The target is a GCN5-related N-acetyltransferase from Alphaproteobacteria.

Target sequence: MSDDVSSWSRHGFEINTDKSRLDRESILKMLGATYWARDVSPENLWTSIVNSRAYGLYSPDGEQAGFGRMVTDYTRFAWMSDVYVLPVHRGDGRGKWIVETMVNDPALASVHRIMLSTTDAHSLYERLGFVTIGDDGDARQLMQLKR

Starting minibinder sequence: SIHLTPEEAEAIEEELIPYLLRAFKLEAKGATYAEVEALRQDVERLEERVPPTYVMALILVGPLDQELRRLDRQAAEAEQ

Computed backbone of the complex, before any changes:
Amino acid sequence: MSDDVSSWSRHGFEINTDKSRLDRESILKMLGATYWARDVSPENLWTSIVNSRAYGLYSPDGEQAGFGRMVTDYTRFAWMSDVYVLPVHRGDGRGKWIVETMVNDPALASVHRIMLSTTDAHSLYERLGFVTIGDDGDARQLMQLKR
Amino acid sequence: SIHLTPEEAEAIEEELIPYLLRAFKLEAKGATYAEVEALRQDVERLEERVPPTYVMALILVGPLDQELRRLDRQAAEAEQ
């Protein structure tokens, strides 16, 4: 059941969990430019992706427009990681949409705690019900959604 | 026993939060080998009480993994 391919569509864009559709070169280039993944070897980054529930965001032309992944065993907990939308596709709620899709994915229905870290996207996650956990400034980088 | 009630699993999940916060603080300030090793050993002791995939998945994809890689690079540079 958790291995089944899922698809969601909105305004000509598609989110899809079929790992065989992922454009490896495009995804590694996207993530290699981020502050959180630029120091990860491409080989290790790809290994982490293929061992996650991976979400490809595709433009109407079928090109890789973004990505996201959940590190999970589908039972109680998921770590949300590597959420990215190409700059040319930002500004139309697509970042929110991929996060919403991942959070509401029926394959993760048993997962009651989703966690992530961020330095610059707190408002995005807060609008979806995530809260910062911890008492100090560094603790504001860790967020969770309990459901 | 390795069988946990939902309440026991929740309690262990809550125990992990301070370790993640400690990892974030080490990432922000730059860590010594001793600080990262102490954190790693504390996490490993917690892991003995829970299924490894649950705890290890949380830790290995978080900032602790990034700090360990940074320190390994520093050690390799020091050997030059």

All structures and binding effects here are model predictions, and experiments might show something different.

## Design 1: Ile59→Val

Ile59, on the binder's helix 3, has no steady contact with the target. Shortening it to valine is predicted to leave binding about the same, so the starting sequence remains the working design. Val59 rests against the target's Val71, Phe77 and Trp79, while binder Glu13 loses a hydrogen bond to target His112. New contacts need not add up to a better design.

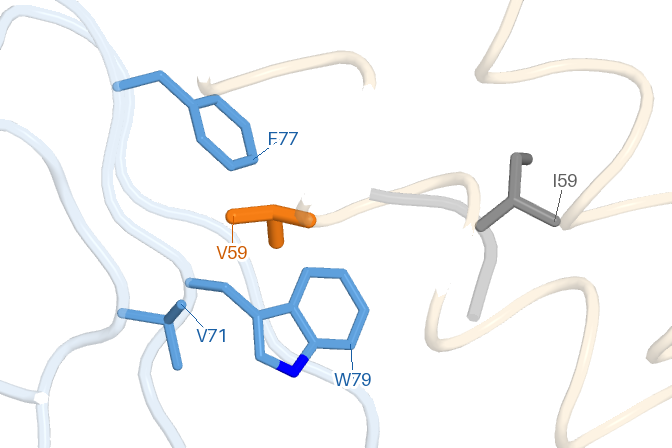
Ile59→Val, with the old side chain (gray) overlaid on the new pose, the new one in orange, and target Val71, Phe77 and Trp79 in blue. The close-ups each come from a single predicted structure, whose polar contacts are dashed; the text counts only contacts that most of the models share.

## Design 2: Glu13→Leu

On helix 1, Glu13 forms salt bridges with target Arg76 and Arg113 and a hydrogen bond with His112. Predicted binding hardly changes with leucine, which is not kept. Leu13 lies against target Phe77 and Arg113, so nonpolar packing may offset the lost polar contacts.

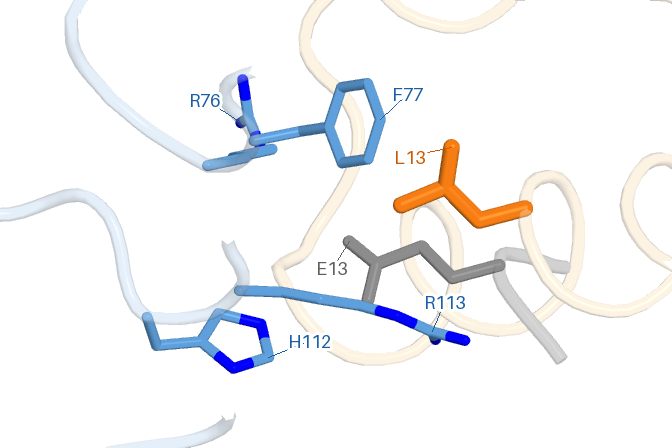
Glu13→Leu beside target Arg76, Phe77, His112 and Arg113.

## Design 3: Leu20→Met

Leu20, on helix 1, touches target Leu142. Methionine is predicted to improve binding and joins the working design. It keeps that contact and also reaches target Trp79, probably because its longer, flexible side chain can span both hydrophobic strand residues.

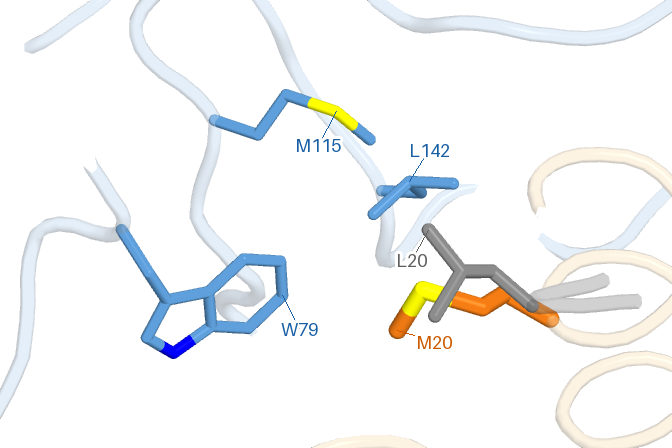
Leu20→Met with target Trp79, Met115 and Leu142.

## Design 4: Ile17→Trp

In the working design, Ile17 of helix 1 sits against target Met115. Tryptophan here is predicted to impair binding severely and is dropped. The binder can no longer be placed reliably; the bulky ring may not fit where isoleucine does.

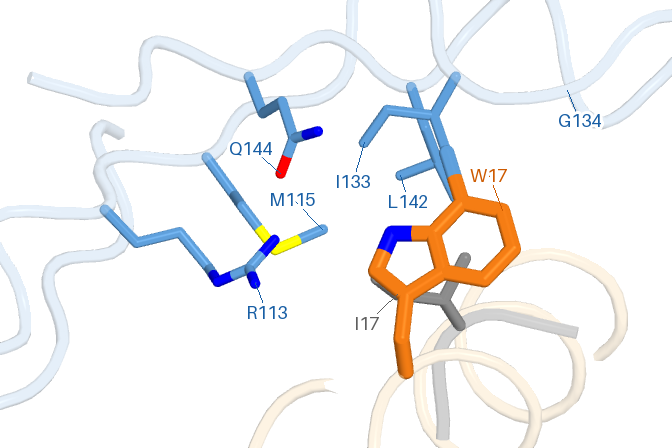
Ile17→Trp among target Arg113, Met115, Ile133 and Leu142.

## Design 5: Leu4→Glu + Glu13→Tyr + Glu27→Tyr

The binder's loop residue Leu4 grazes target Arg76, and its Glu27 grazes target Gln141. Glu13 touches target Phe77 and pairs with Arg113. Together the edits are predicted to impair binding, and none is kept. With no trustworthy pose, the contacts cannot show which is responsible.

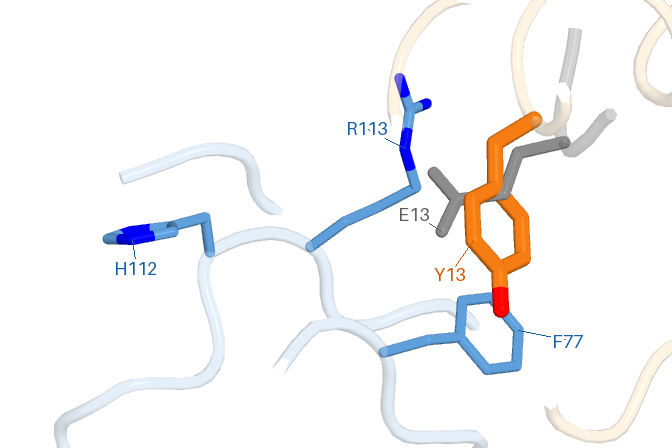
Glu13→Tyr near target Phe77, His112 and Arg113.

## Design 6: Lys25→Val

Lys25, on helix 1, only brushes the target loop at Gly137, Asp138 and Ala139. The edit is predicted to impair binding greatly, so lysine stays. The new pose is uncertain, and such light contacts do not explain so large an effect. Valine's poor fit to helices, or the loss of positive charge near Asp138, could contribute.

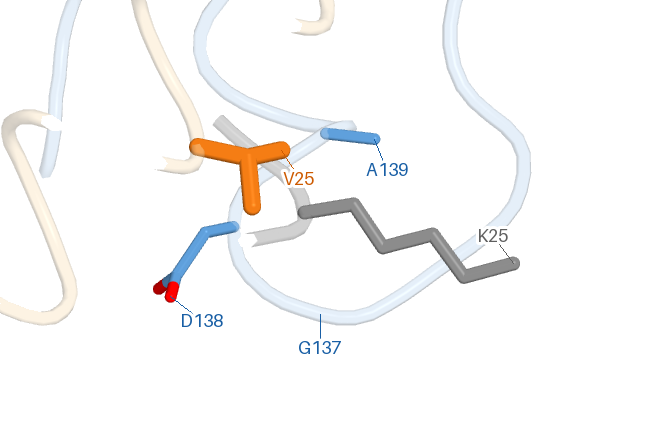
Lys25→Val beside target Gly137, Asp138 and Ala139.

## Design 7: Ile17→Lys + Pro63→Asp + Arg73→Leu

Binder Ile17 and Pro63 lie against target Met115 and Trp79, respectively, while binder Arg73 forms a salt bridge with target Asp39. This combination is predicted to impair binding sharply and is discarded. No dependable pose emerges. Placing charges against hydrophobic residues and removing a salt bridge could each be costly.

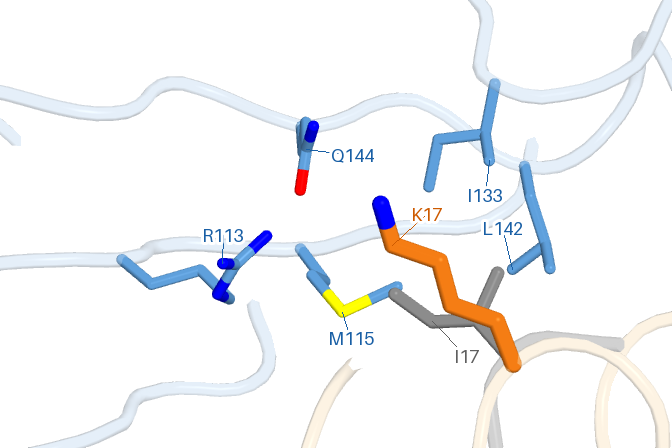
Ile17→Lys among target Arg113, Met115, Ile133 and Leu142.

## Design 8: Glu13→Gln

Glu13 contacts target Phe77 and Arg113, pairing with the arginine's charge. Its neutral counterpart makes little difference to predicted binding, and the working design stands. Gln13 retains the packing and hydrogen-bonds to Arg113. As with leucine, the negative charge here appears dispensable.

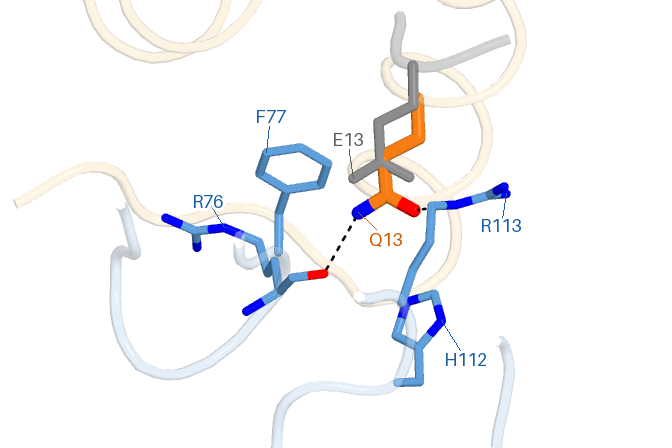
Glu13→Gln with target Arg76, Phe77, His112 and Arg113.

## Design 9: Pro63→Ile

Pro63 sits within helix 3, against target Trp79. Isoleucine is predicted to improve binding substantially and is carried forward with Met20. Ile63 still touches Trp79, but contacts shift elsewhere: binder Val55 meets target Val71 and Thr72, and binder Glu10 pairs with target Arg76, while binder Gln66 loses its hydrogen bond to the backbone of target Trp36. Proline cannot donate a backbone hydrogen bond, so replacing it may regularize the helix and seat it better on the target's strands.

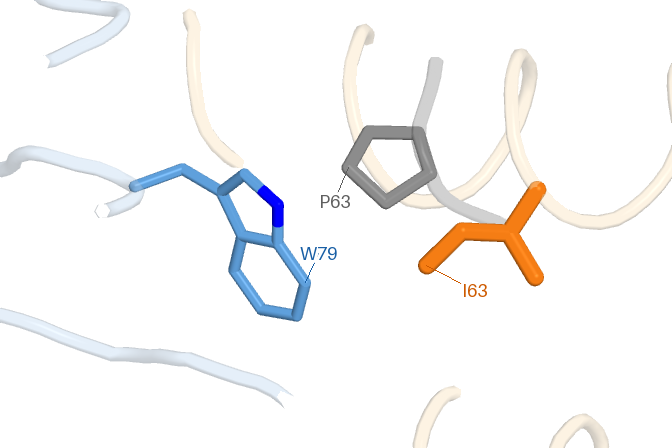
Pro63→Ile against target Trp79.

## Design 10: Pro6→Trp + Phe24→Leu + Lys25→Arg

Along helix 1, Pro6 skims target Arg76, Phe24 nestles among target Trp79, Ser117, Gln141 and Leu142, and Lys25 hydrogen-bonds to the backbone of target Gly137. Changing all three is predicted to impair binding, so they stay as they are. Trp6 meets target Arg76 and His112, but Leu24 touches only target Arg140 and Leu142, and Arg25 loses the hydrogen bond. The losses may outweigh the gain, though no edit is tested alone.

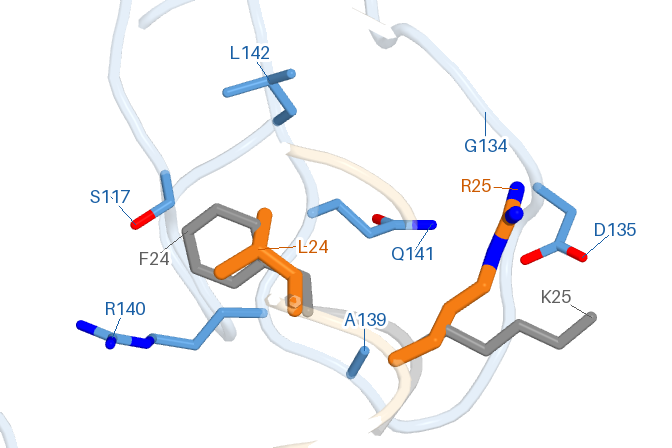
Phe24→Leu + Lys25→Arg near target Ser117, Gly134, Asp135, Arg140, Gln141 and Leu142.

## Design 11: Glu13→Asp + Val55→Gly + Arg70→Phe

Glu13 now pairs with target Arg76 and Arg113. On helix 3, Val55 covers target Val71, Thr72, Asp73 and Phe77, and Arg70 just reaches target Asp39. Binding is predicted to stay roughly level, and the edits are set aside. Asp13 keeps only the Arg76 bridge, while Gly55 and Phe70 make scant contact. A new hydrogen bond from binder Glu10 to target His112, and another from binder Tyr54 to Arg76, may compensate.

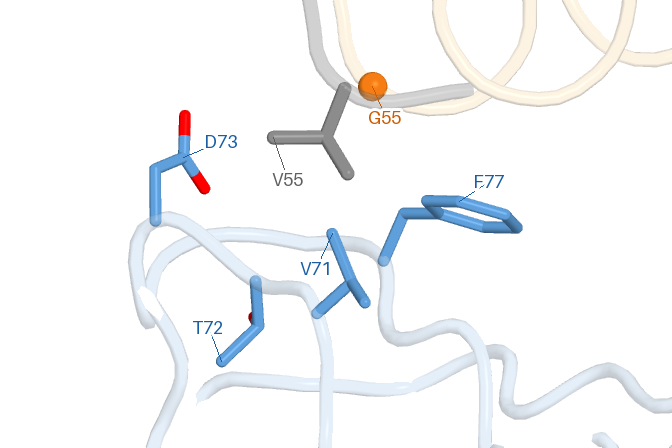
Val55→Gly opposite target Val71, Thr72, Asp73 and Phe77.

## Design 12: Ala9→Ile

Ala9, on helix 1, rests on target Arg76. The larger side chain is predicted to impair binding and is not adopted. Ile9 still touches Arg76, but binder Glu10 and Glu13 both lose their salt bridges to it. The added bulk probably keeps the arginine from its partners.

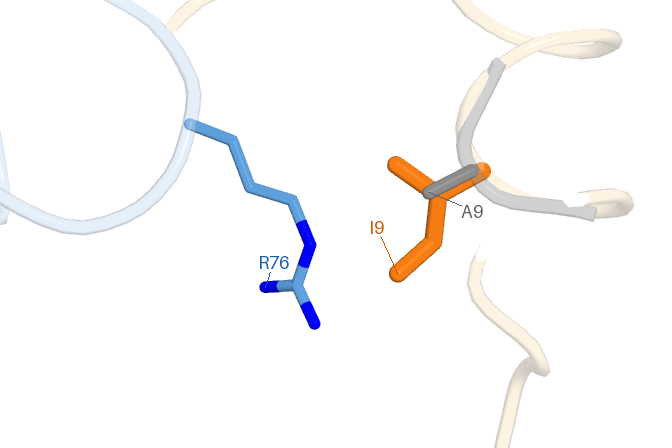
Ala9→Ile next to target Arg76.

## Design 13: Glu13→Lys + Phe24→Arg + Val55→Leu

These edits alter Glu13's bridges to target Arg76 and Arg113, Phe24's seat by target Trp79 and Leu142, and Val55's packing around target Val71. They are predicted to impair binding heavily, leaving the working design unchanged. The pose is unreliable, so causes are tentative: Lys13 may repel the arginines, and Arg24 brings charge to a largely nonpolar site.

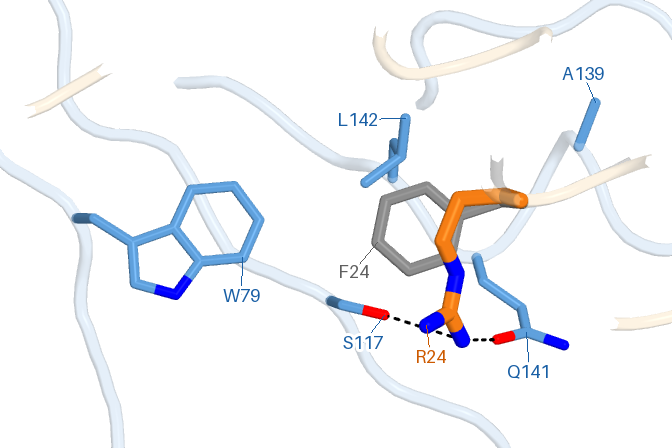
Phe24→Arg among target Trp79, Ser117, Ala139, Gln141 and Leu142.

## Design 14: Glu13→Asp + Ile59→Val + Glu67→Leu

Glu13 bridges the same target arginines, Ile59 now touches target Val71 and Trp79, and Glu67, on helix 3, has no steady target partner. The set is predicted to improve binding, and all three edits enter the working design. Asp13 pairs only with target Arg76, Val59 keeps isoleucine's contacts, and Leu67 still lacks a partner.

The benefit may be indirect: binder Glu10 and Tyr54 gain hydrogen bonds to target His112 and Arg76, and binder Arg70 pairs with target Asp39, although binder Glu14 loses its bridge to target Lys146. Asp13 and Val59 each appear in earlier designs with no clear effect, but those backgrounds differ, so the credit cannot simply pass to Leu67.

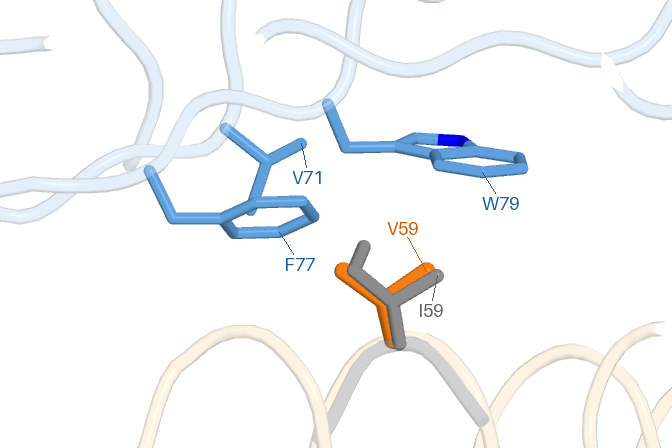
Ile59→Val facing target Val71, Phe77 and Trp79.

## Design 15: Tyr54→Asn

From a binder loop, Tyr54 hydrogen-bonds to target Arg76. With asparagine, predicted binding is much the same, and tyrosine stays. Asn54 scarcely reaches Arg76, suggesting that this hydrogen bond adds little by itself.

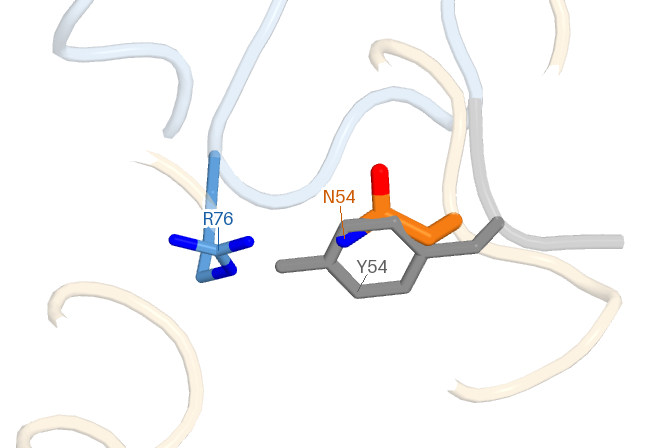
Tyr54→Asn near target Arg76.

## Design 16: Glu27→Arg

Glu27, on helix 1, makes glancing contact with target Gln141. Reversing its charge has no clear effect on predicted binding and is not carried forward. Arg27 only skims target Trp36, Ser117 and Gln141, so the position is probably too peripheral for its charge to matter much.

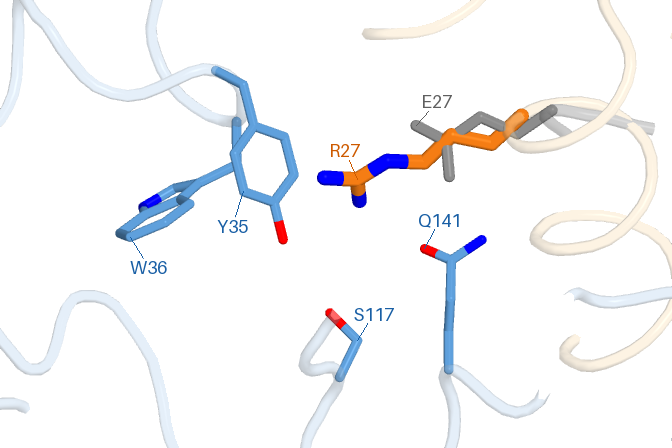
Glu27→Arg with target Tyr35, Trp36, Ser117 and Gln141.

## Design 17: Glu14→Asp + Val55→Ser + Arg70→Phe

Binder Glu14 and Arg70 form salt bridges with target Arg113 and Asp39, respectively, and Val55 covers the patch around target Val71. The edits are predicted to impair binding and are left out. Both bridges disappear, and Ser55 touches only target Phe77. Design 11 tolerates Gly55 with Phe70, which hints that shortening Glu14 matters, but the comparison does not isolate it.

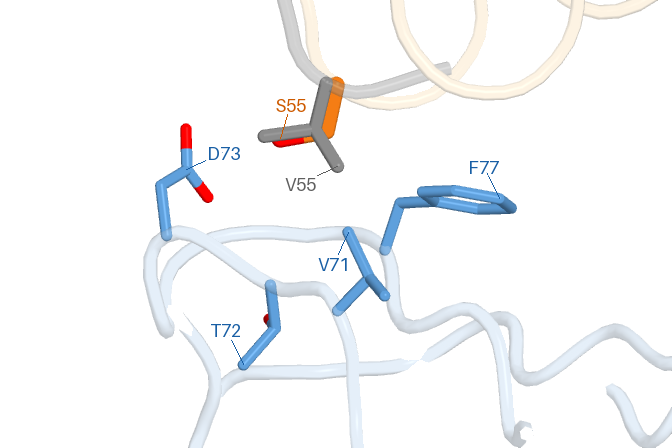
Val55→Ser opposite target Val71, Thr72, Asp73 and Phe77.

## What the target favors

Design 14 is the best overall. It carries Glu13→Asp + Leu20→Met + Ile59→Val + Pro63→Ile + Glu67→Leu, which together are predicted to improve binding greatly over the start.

Final sequence: SIHLTPEEAEAIDEELIPYMLRAFKLEAKGATYAEVEALRQDVERLEERVPPTYVMALVLVGILDQLLRRLDRQAAEAEQ

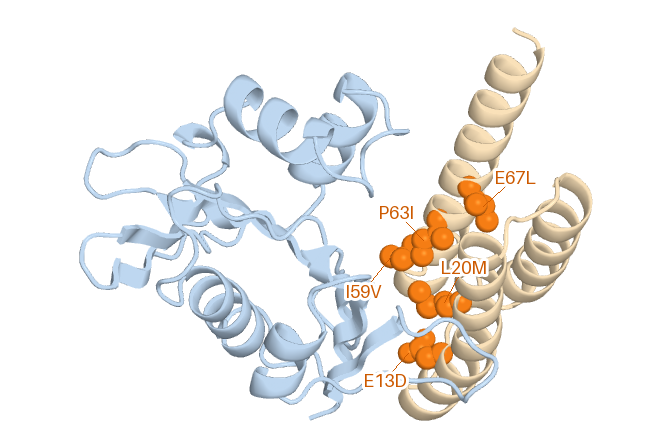
The final complex, with the target pale blue, the binder pale orange and side chains that differ from the start as orange spheres.

The predictions favor a hydrophobic binder face laid across the target's strands. Helix 1 supplies Ile17 against target Met115, with flexible Met20 and aromatic Phe24 spanning target Trp79 and Leu142, and Leu21 alongside. Helix 3 covers target Val71, Phe77 and Trp79 with Val55, Met56, valine or isoleucine at 59, and isoleucine in preference to proline at 63.

Around this core, the favored design offers complementary charges: binder Glu10, Asp13 and Glu14 toward target Arg76 and Arg113, and binder Arg70 and Arg73 toward target Asp39. Position 13 also accepts leucine or glutamine. Single edits argue against added bulk at binder positions 9 and 17, and against valine in place of Lys25. Less certainly, combined edits warn against charge at 17, 24 or 63, and against a positive residue at 13.